Q: How does a binder grip a helix on which leucines, alanines and tyrosines lie among charged and polar side chains? That is the problem posed by this site on Excise, and the candidate is a 90-residue minibinder.

Target: MPARSDESSTTADEITVSKAATLYDVSKRTLQALAVSGRIPARLVGKTYLLDHQAVRLYAQARQATRDLNDYAQAAS

Starting binder: MNEEELTKQMLGLLAENASLAIERGSPGELKRLVKRFPELFAAQRRGDLAAQVRTFQAIVRILAPSLTRRERRRMERKARELVRAYRRLQ

Backbone model:
């Protein structure tokens, strides 16, 4: 099992706020708030949060399911 | 209230409150939601209203801790109304 490297260039288990925002179409502000509050596992390196990628994926999945619920609720059936 | 309207209102209530809760929830709460949403959709697709109501109630319980007291009371009041409506359809 590969050892985790420090946050930076090659960590597959971590993702920056900027990259997560692009990849999952979630605002940087939202992701940063989740990191600051401790709701998503993150570590601060300098002034940049590195987020746990699995946790961000779970958040994105929950967010998409919520959109799907809303779409079903607004469908006229 | 008929089944179609009941389903629509249950899904709408969950969508409204999940939008608030997922911004506030821990990874553990999000994991439980991600598990339950597919169960709800599957019950809906097969027309199993009883399973929809059971899963709806489970999701309400998962969402409640992430809401403010006012938000939780409003959600839980509406949820009770919908469960009562379900029971009248039985």
């Amino acid at each position: 099992m590969p050892a985790r490297s420090d946050e930076s260039s090659t960590t597959a288990d971590e993702i920056t706020v900027s990259k997560a925002a692009t990849l999952y179409d979630v605002s940087k502000r939202t992701l940063q708030a989740l990191a600051v509050s401790g709701r998503i596992p993150a570590r601060l390196v300098g002034k940049t949060y590195l987020l746990d990628h699995q946790a961000v994926r779970l958040y994105a999945q929950a967010r998409q399911a919520t959109r799907d619920l809303n779409d079903y609720a607004q469908a006229a059936s | 209230m008929n089944e179609e309207e009941l389903t629509k209102q249950m899904l709408g209530l969950l969508a409204e409150n999940a939008s608030l809760a997922i911004e506030r929830g821990s990874p553990g709460e999000l994991k439980r939601l991600v598990k339950r949403f597919p169960e709800l959709f599957a019950a809906q697709r097969r027309g199993d209203l009883a399973a929809q109501v059971r899963t709806f109630q489970a999701i309400v319980r998962i969402l409640a801790p992430s809401l403010t007291r006012r938000e939780r009371r409003r959600m839980e009041r509406k949820a009770r109304e919908l469960v009562r409506a379900y029971r009248r359809l039985q």

A: It has to cover the nonpolar surface without leaving polar groups buried and unpaired. All structures and binding effects here come from computation, not experiment. Each design is compared with the reference, the best binder so far.

Q: What do Leu30Ile and Val34His do in the binder's second helix?

A: The calculation disfavors them. Binder Leu30 originally rests on target Leu58 and Tyr59, and Val34 on target Leu58, Gln61 and Ala62. The edited binder has no reliable placement. A polar ring or altered branching may fit this patch poorly, but neither edit is isolated.

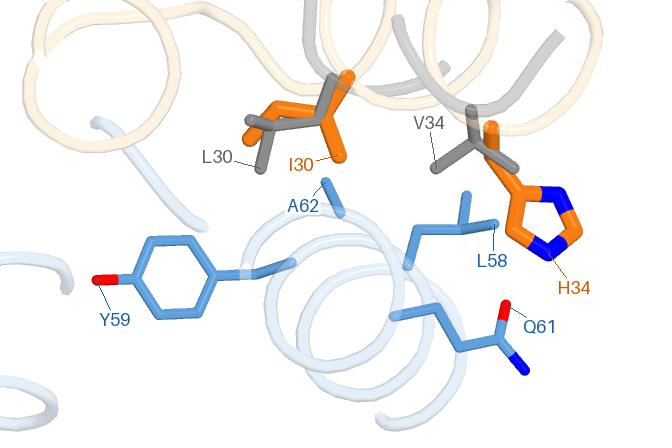
Val34His and Leu30Ile, with old side chains gray, new ones orange, and target Leu58, Tyr59, Gln61 and Ala62 blue. Only one of the repeated predictions is pictured each time, with dashes for its possible hydrogen bonds; only those that persist from model to model count as bonds in the text.

Q: And Glu4Asp with Ile22Leu, in the first helix?

A: Neither favored nor disfavored, so the start remains the reference. Binder Leu22 keeps isoleucine's contacts with target Tyr59, Ala62 and Arg63 and adds Thr66. Binder position 4 loses its faint contacts, and binder Arg24 its backbone hydrogen bond to target Arg39.

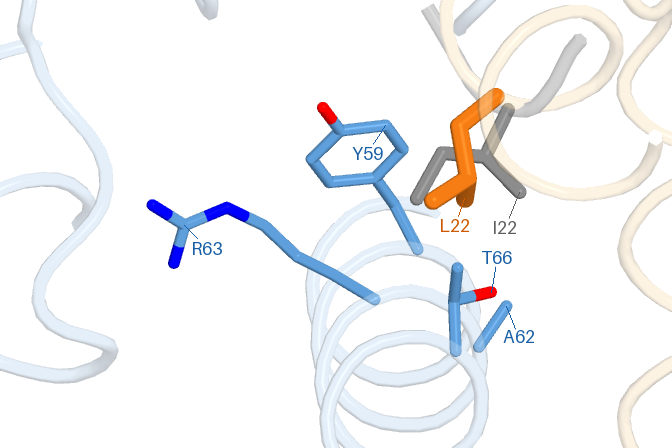
Ile22Leu beside target Tyr59, Ala62, Arg63 and Thr66.

Q: What about Gly25Met, in the loop between those helices?

A: It is strongly favored and becomes the reference. The contacts do not explain why: both residues only graze target Arg39, and binder Arg24 stops packing there. Replacing flexible glycine may steady the loop.

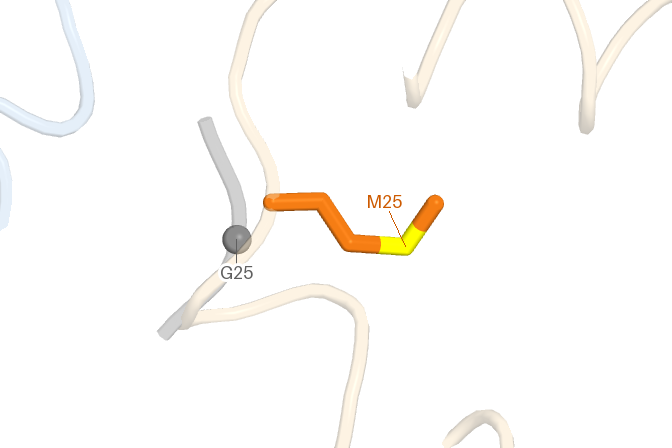
Gly25Met, with no target residue near enough to draw.

Q: How does Lys8Ile fare in the first helix?

A: It comes out level and is not kept. Lysine skims target Ala73, Ala76 and Ser77, while isoleucine settles against both alanines to no evident benefit.

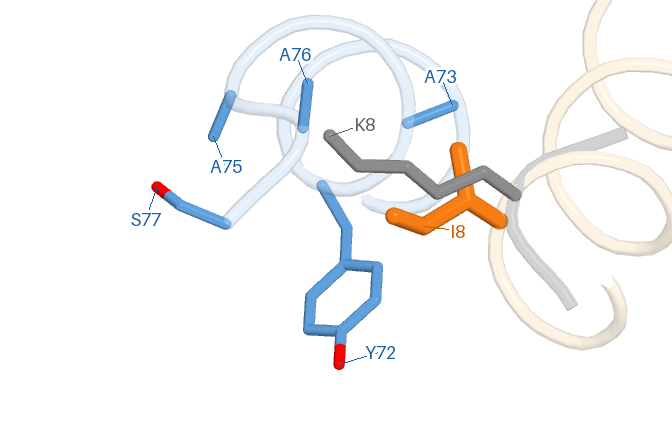
Lys8Ile beside target Tyr72, Ala73, Ala75, Ala76 and Ser77.

Q: What of Pro27Asp with Leu33Gln, in the second helix?

A: The calculation strongly disfavors this design and cannot place it with confidence. In the reference, binder Pro27 sits against target Pro41 and Ala55, and Leu33 brushes target Ala62. Losing proline's rigidity, or making either position polar, could be responsible.

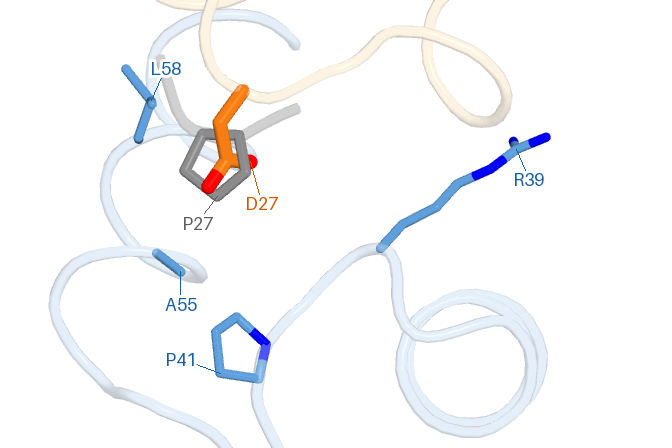
Pro27Asp beside target Arg39, Pro41, Ala55 and Leu58.

Q: And Leu11Lys with Glu23Asp, in the first helix?

A: The pair is favored and joins Met25 in the new reference. Leucine touches target Tyr72, whereas lysine also reaches Leu69, plausibly using its long hydrocarbon stem. The shorter Asp23 preserves glutamate's hydrogen bond and packing with target Tyr59, and binder Thr7 gains contact with target Tyr72. Neither edit can take sole credit.

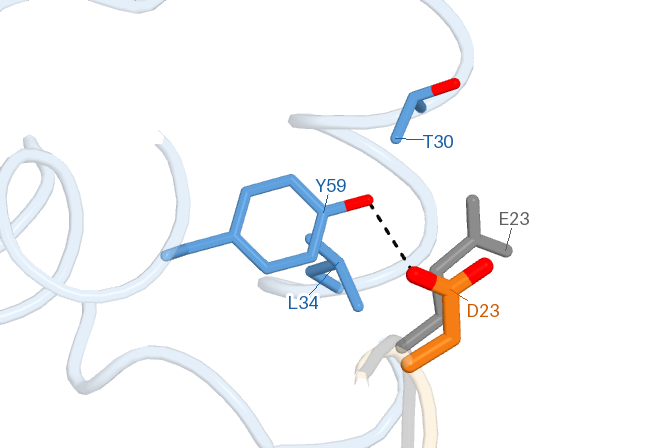
Glu23Asp beside target Thr30, Leu34 and Tyr59.

Q: What does Ala15Thr do in that helix?

A: It is strongly disfavored. Alanine fits against target Leu69 and Asn70, but threonine retains only Asn70. Although binder Leu14 picks up Leu69, binder Thr7 leaves target Tyr72, and hydrogen bonds vanish from binder Lys8 to the target Ala75 backbone and from binder Gln44 to Tyr72. The branched side chain probably nudges the helices out of alignment.

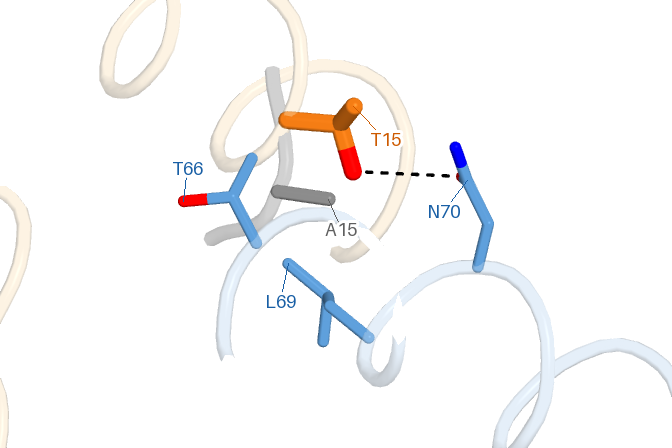
Ala15Thr beside target Thr66, Leu69 and Asn70.

Q: Suppose Pro27Asp comes with Leu40Glu, also in the second helix?

A: That is heavily disfavored, with no dependable bound arrangement. Acids replace the proline lying on target Pro41 and Ala55 and a leucine grazing target Leu69. Suspicion falls on Asp27, now shared by two disfavored designs, though it never appears alone.

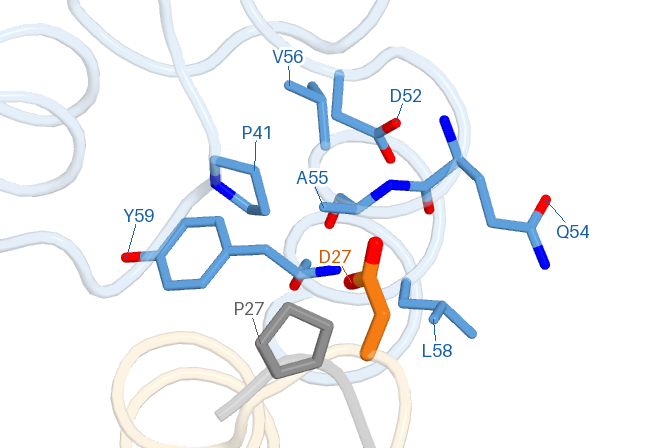
Pro27Asp laid onto the earlier design's pose, near target Pro41, Asp52, Ala55 and Leu58.

Q: How about Asp23Gln and Phe37Ile, one in each helix?

A: The calculation has no clear preference, so the reference stays. Binder Gln23 gives up the hydrogen bond to target Tyr59, while Ile37 covers target Ala65 and Leu69 as phenylalanine does. Unless the effects cancel, neither that bond nor the aromatic ring seems essential.

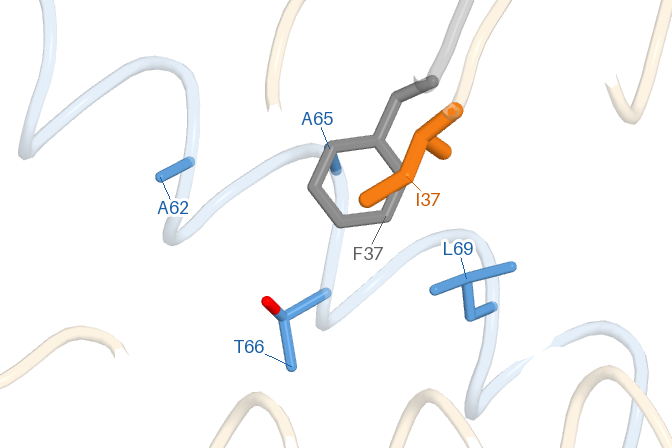
Phe37Ile beside target Ala62, Ala65, Thr66 and Leu69.

Q: And Pro27Ile with Val34Ile, in the second helix?

A: This design is disfavored. Binder Ile27 holds target Ala55 but loses Pro41, while Ile34 adds target Leu58 to valine's contacts with Gln61 and Ala62.

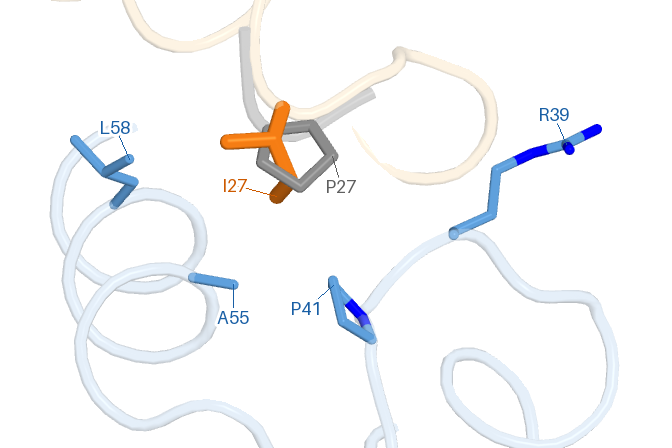
Pro27Ile beside target Arg39, Pro41, Ala55 and Leu58.

Q: What does Val34Ile do alone?

A: It is neither favored nor disfavored, and is not kept. The extra carbon again reaches target Leu58. This points to Pro27Ile as the liability in the pair, suggesting that proline's shape or rigidity matters beyond its nonpolar character.

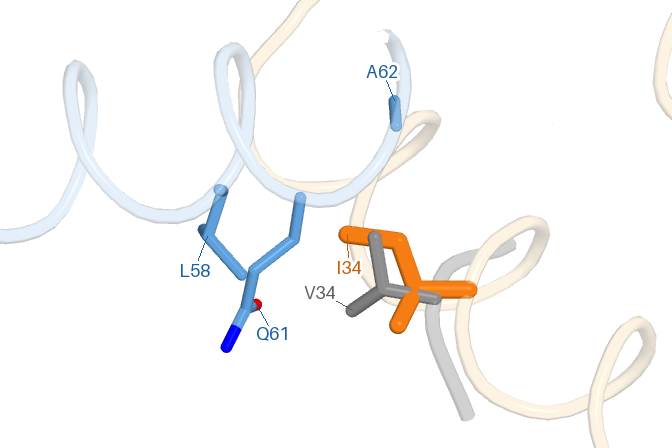
Val34Ile beside target Leu58, Gln61 and Ala62.

Q: What about Lys11Tyr, in the first helix?

A: The result is about even, and lysine stays. Both side chains lie against target Leu69 and Tyr72, so a positive charge seems unnecessary here.

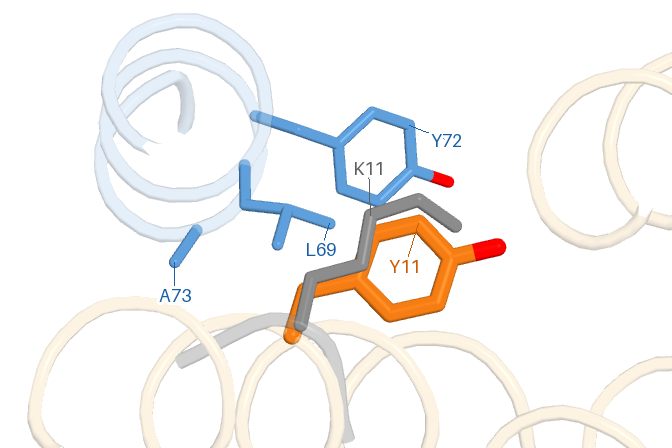
Lys11Tyr beside target Leu69, Tyr72 and Ala73.

Q: And Thr7Val, one turn earlier?

A: The calculation is indifferent, so threonine remains. Valine swaps a hydroxyl for a methyl and still meets target Tyr72, consistent with a contact based on shape.

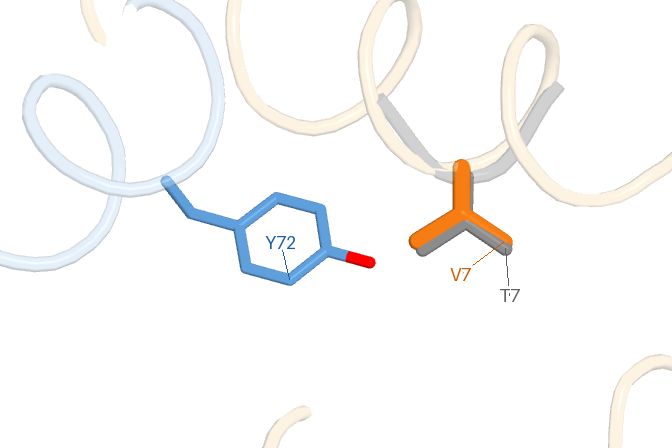
Thr7Val beside target Tyr72.

Q: How do Lys8Met and Leu30Phe fare together?

A: They are strongly disfavored. Binder Met8 touches target Ala76, abandoning lysine's packing on Tyr72 and hydrogen bond to the Ala75 backbone. Binder Phe30 contacts target Leu58 as well as Tyr59, but binder Thr7 and Asp23 lose their packing. Since isoleucine is tolerated at position 8 in an earlier reference, crowding by the ring is plausible, though unproven.

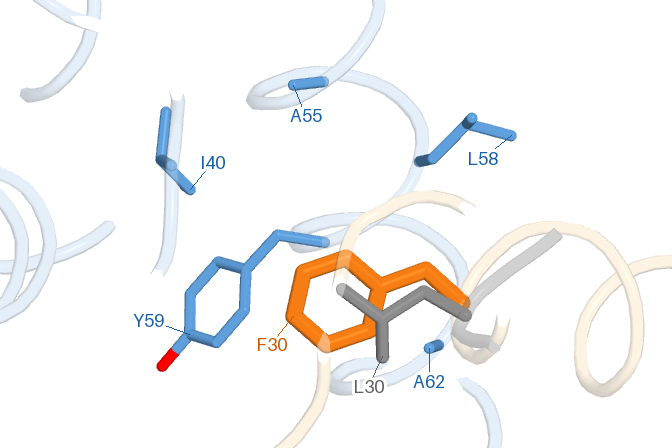
Leu30Phe beside target Ile40, Ala55, Leu58, Tyr59 and Ala62.

Q: What of Ala15Gln with Asp23Tyr, in the first helix?

A: The calculation disfavors them. Binder Gln15 still touches target Leu69 and Asn70, while Tyr23 meets target Thr30 and Tyr59 without aspartate's hydrogen bond. Binder Thr7, Lys8 and Gln44 lose the same interactions as with Ala15Thr, hinting again at too much bulk at position 15.

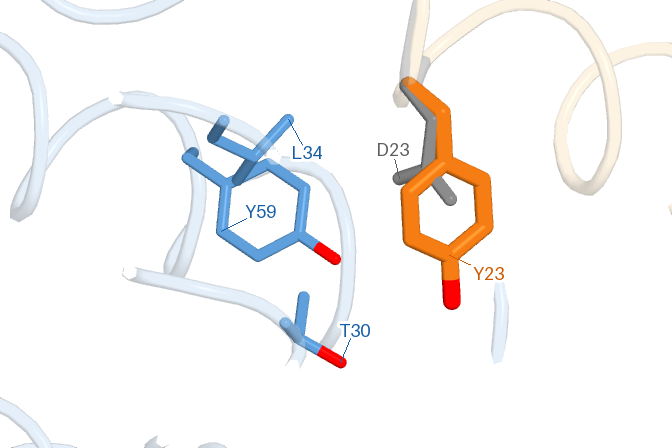
Asp23Tyr beside target Thr30, Leu34 and Tyr59.

Q: And Ala15Leu with the loop edit Met25Asp?

A: This design is disfavored by a wide margin, and its position on the target is uncertain. Leucine may overfill alanine's space against target Leu69 and Asn70, and aspartate may undo methionine's benefit in the loop.

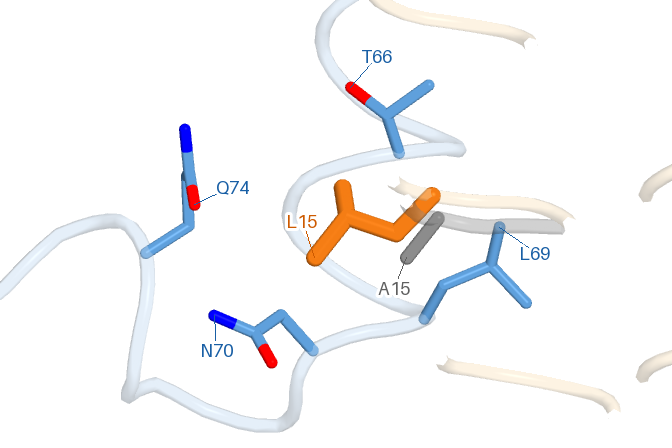
Ala15Leu beside target Thr66, Leu69, Asn70 and Gln74.

Q: What happens with Ile22Leu and Phe37Asp?

A: The calculation strongly disfavors the pair and finds no convincing complex. Leu22 is tolerated in an earlier design, so Asp37 is the likelier cause: it puts a charge where phenylalanine covers the target's nonpolar Ala65 and Leu69.

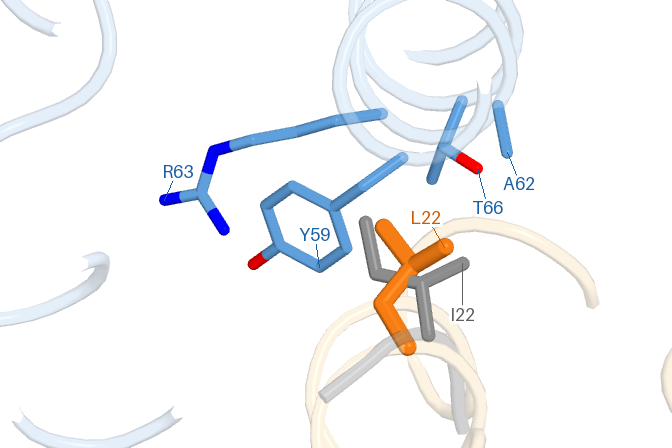
Ile22Leu beside target Tyr59, Ala62, Arg63 and Thr66.

Q: Which design is best overall?

A: The one carrying Leu11Lys, Glu23Asp and Gly25Met. It is strongly favored over the start, and its interface is predicted with confidence.

Its sequence: MNEEELTKQMKGLLAENASLAIDRMSPGELKRLVKRFPELFAAQRRGDLAAQVRTFQAIVRILAPSLTRRERRRMERKARELVRAYRRLQ

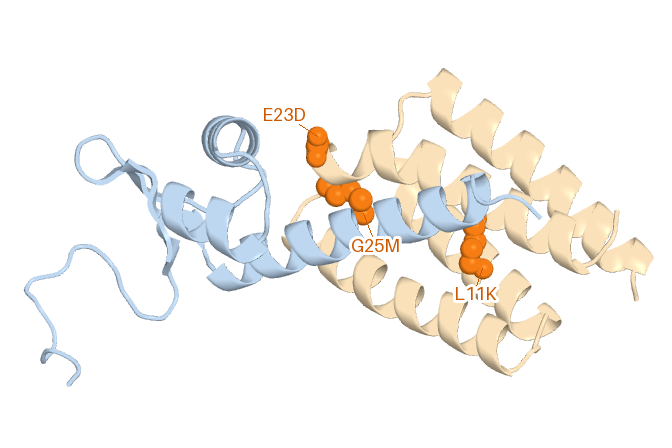
The whole complex, with the target pale blue, the binder pale orange, and Leu11Lys, Glu23Asp and Gly25Met as orange spheres.

Q: So what does this target want from a binder?

A: The predictions favor two helices presenting a closely fitted, mostly nonpolar face. Binder Ile22, Leu30 and Val34 cover the area around target Tyr59 and Ala62, binder Phe37 and Phe41 meet target Leu69, and binder Ala15 and Ala18 sit close against the target helix. They also favor proline at binder position 27, against target Pro41 and Ala55, and methionine over glycine at 25.

Binder positions 7, 8, 11 and 44 gather around target Tyr72, and Asp23 hydrogen-bonds to target Tyr59. There is latitude here: 7 accepts threonine or valine, 11 lysine or tyrosine, and 23 apparently several polar side chains.

The predictions argue against enlarging binder Ala15. With less certainty, because the edits come in pairs, they also discourage replacing Pro27, adding rings at 30 or 34, and putting an acid at 37.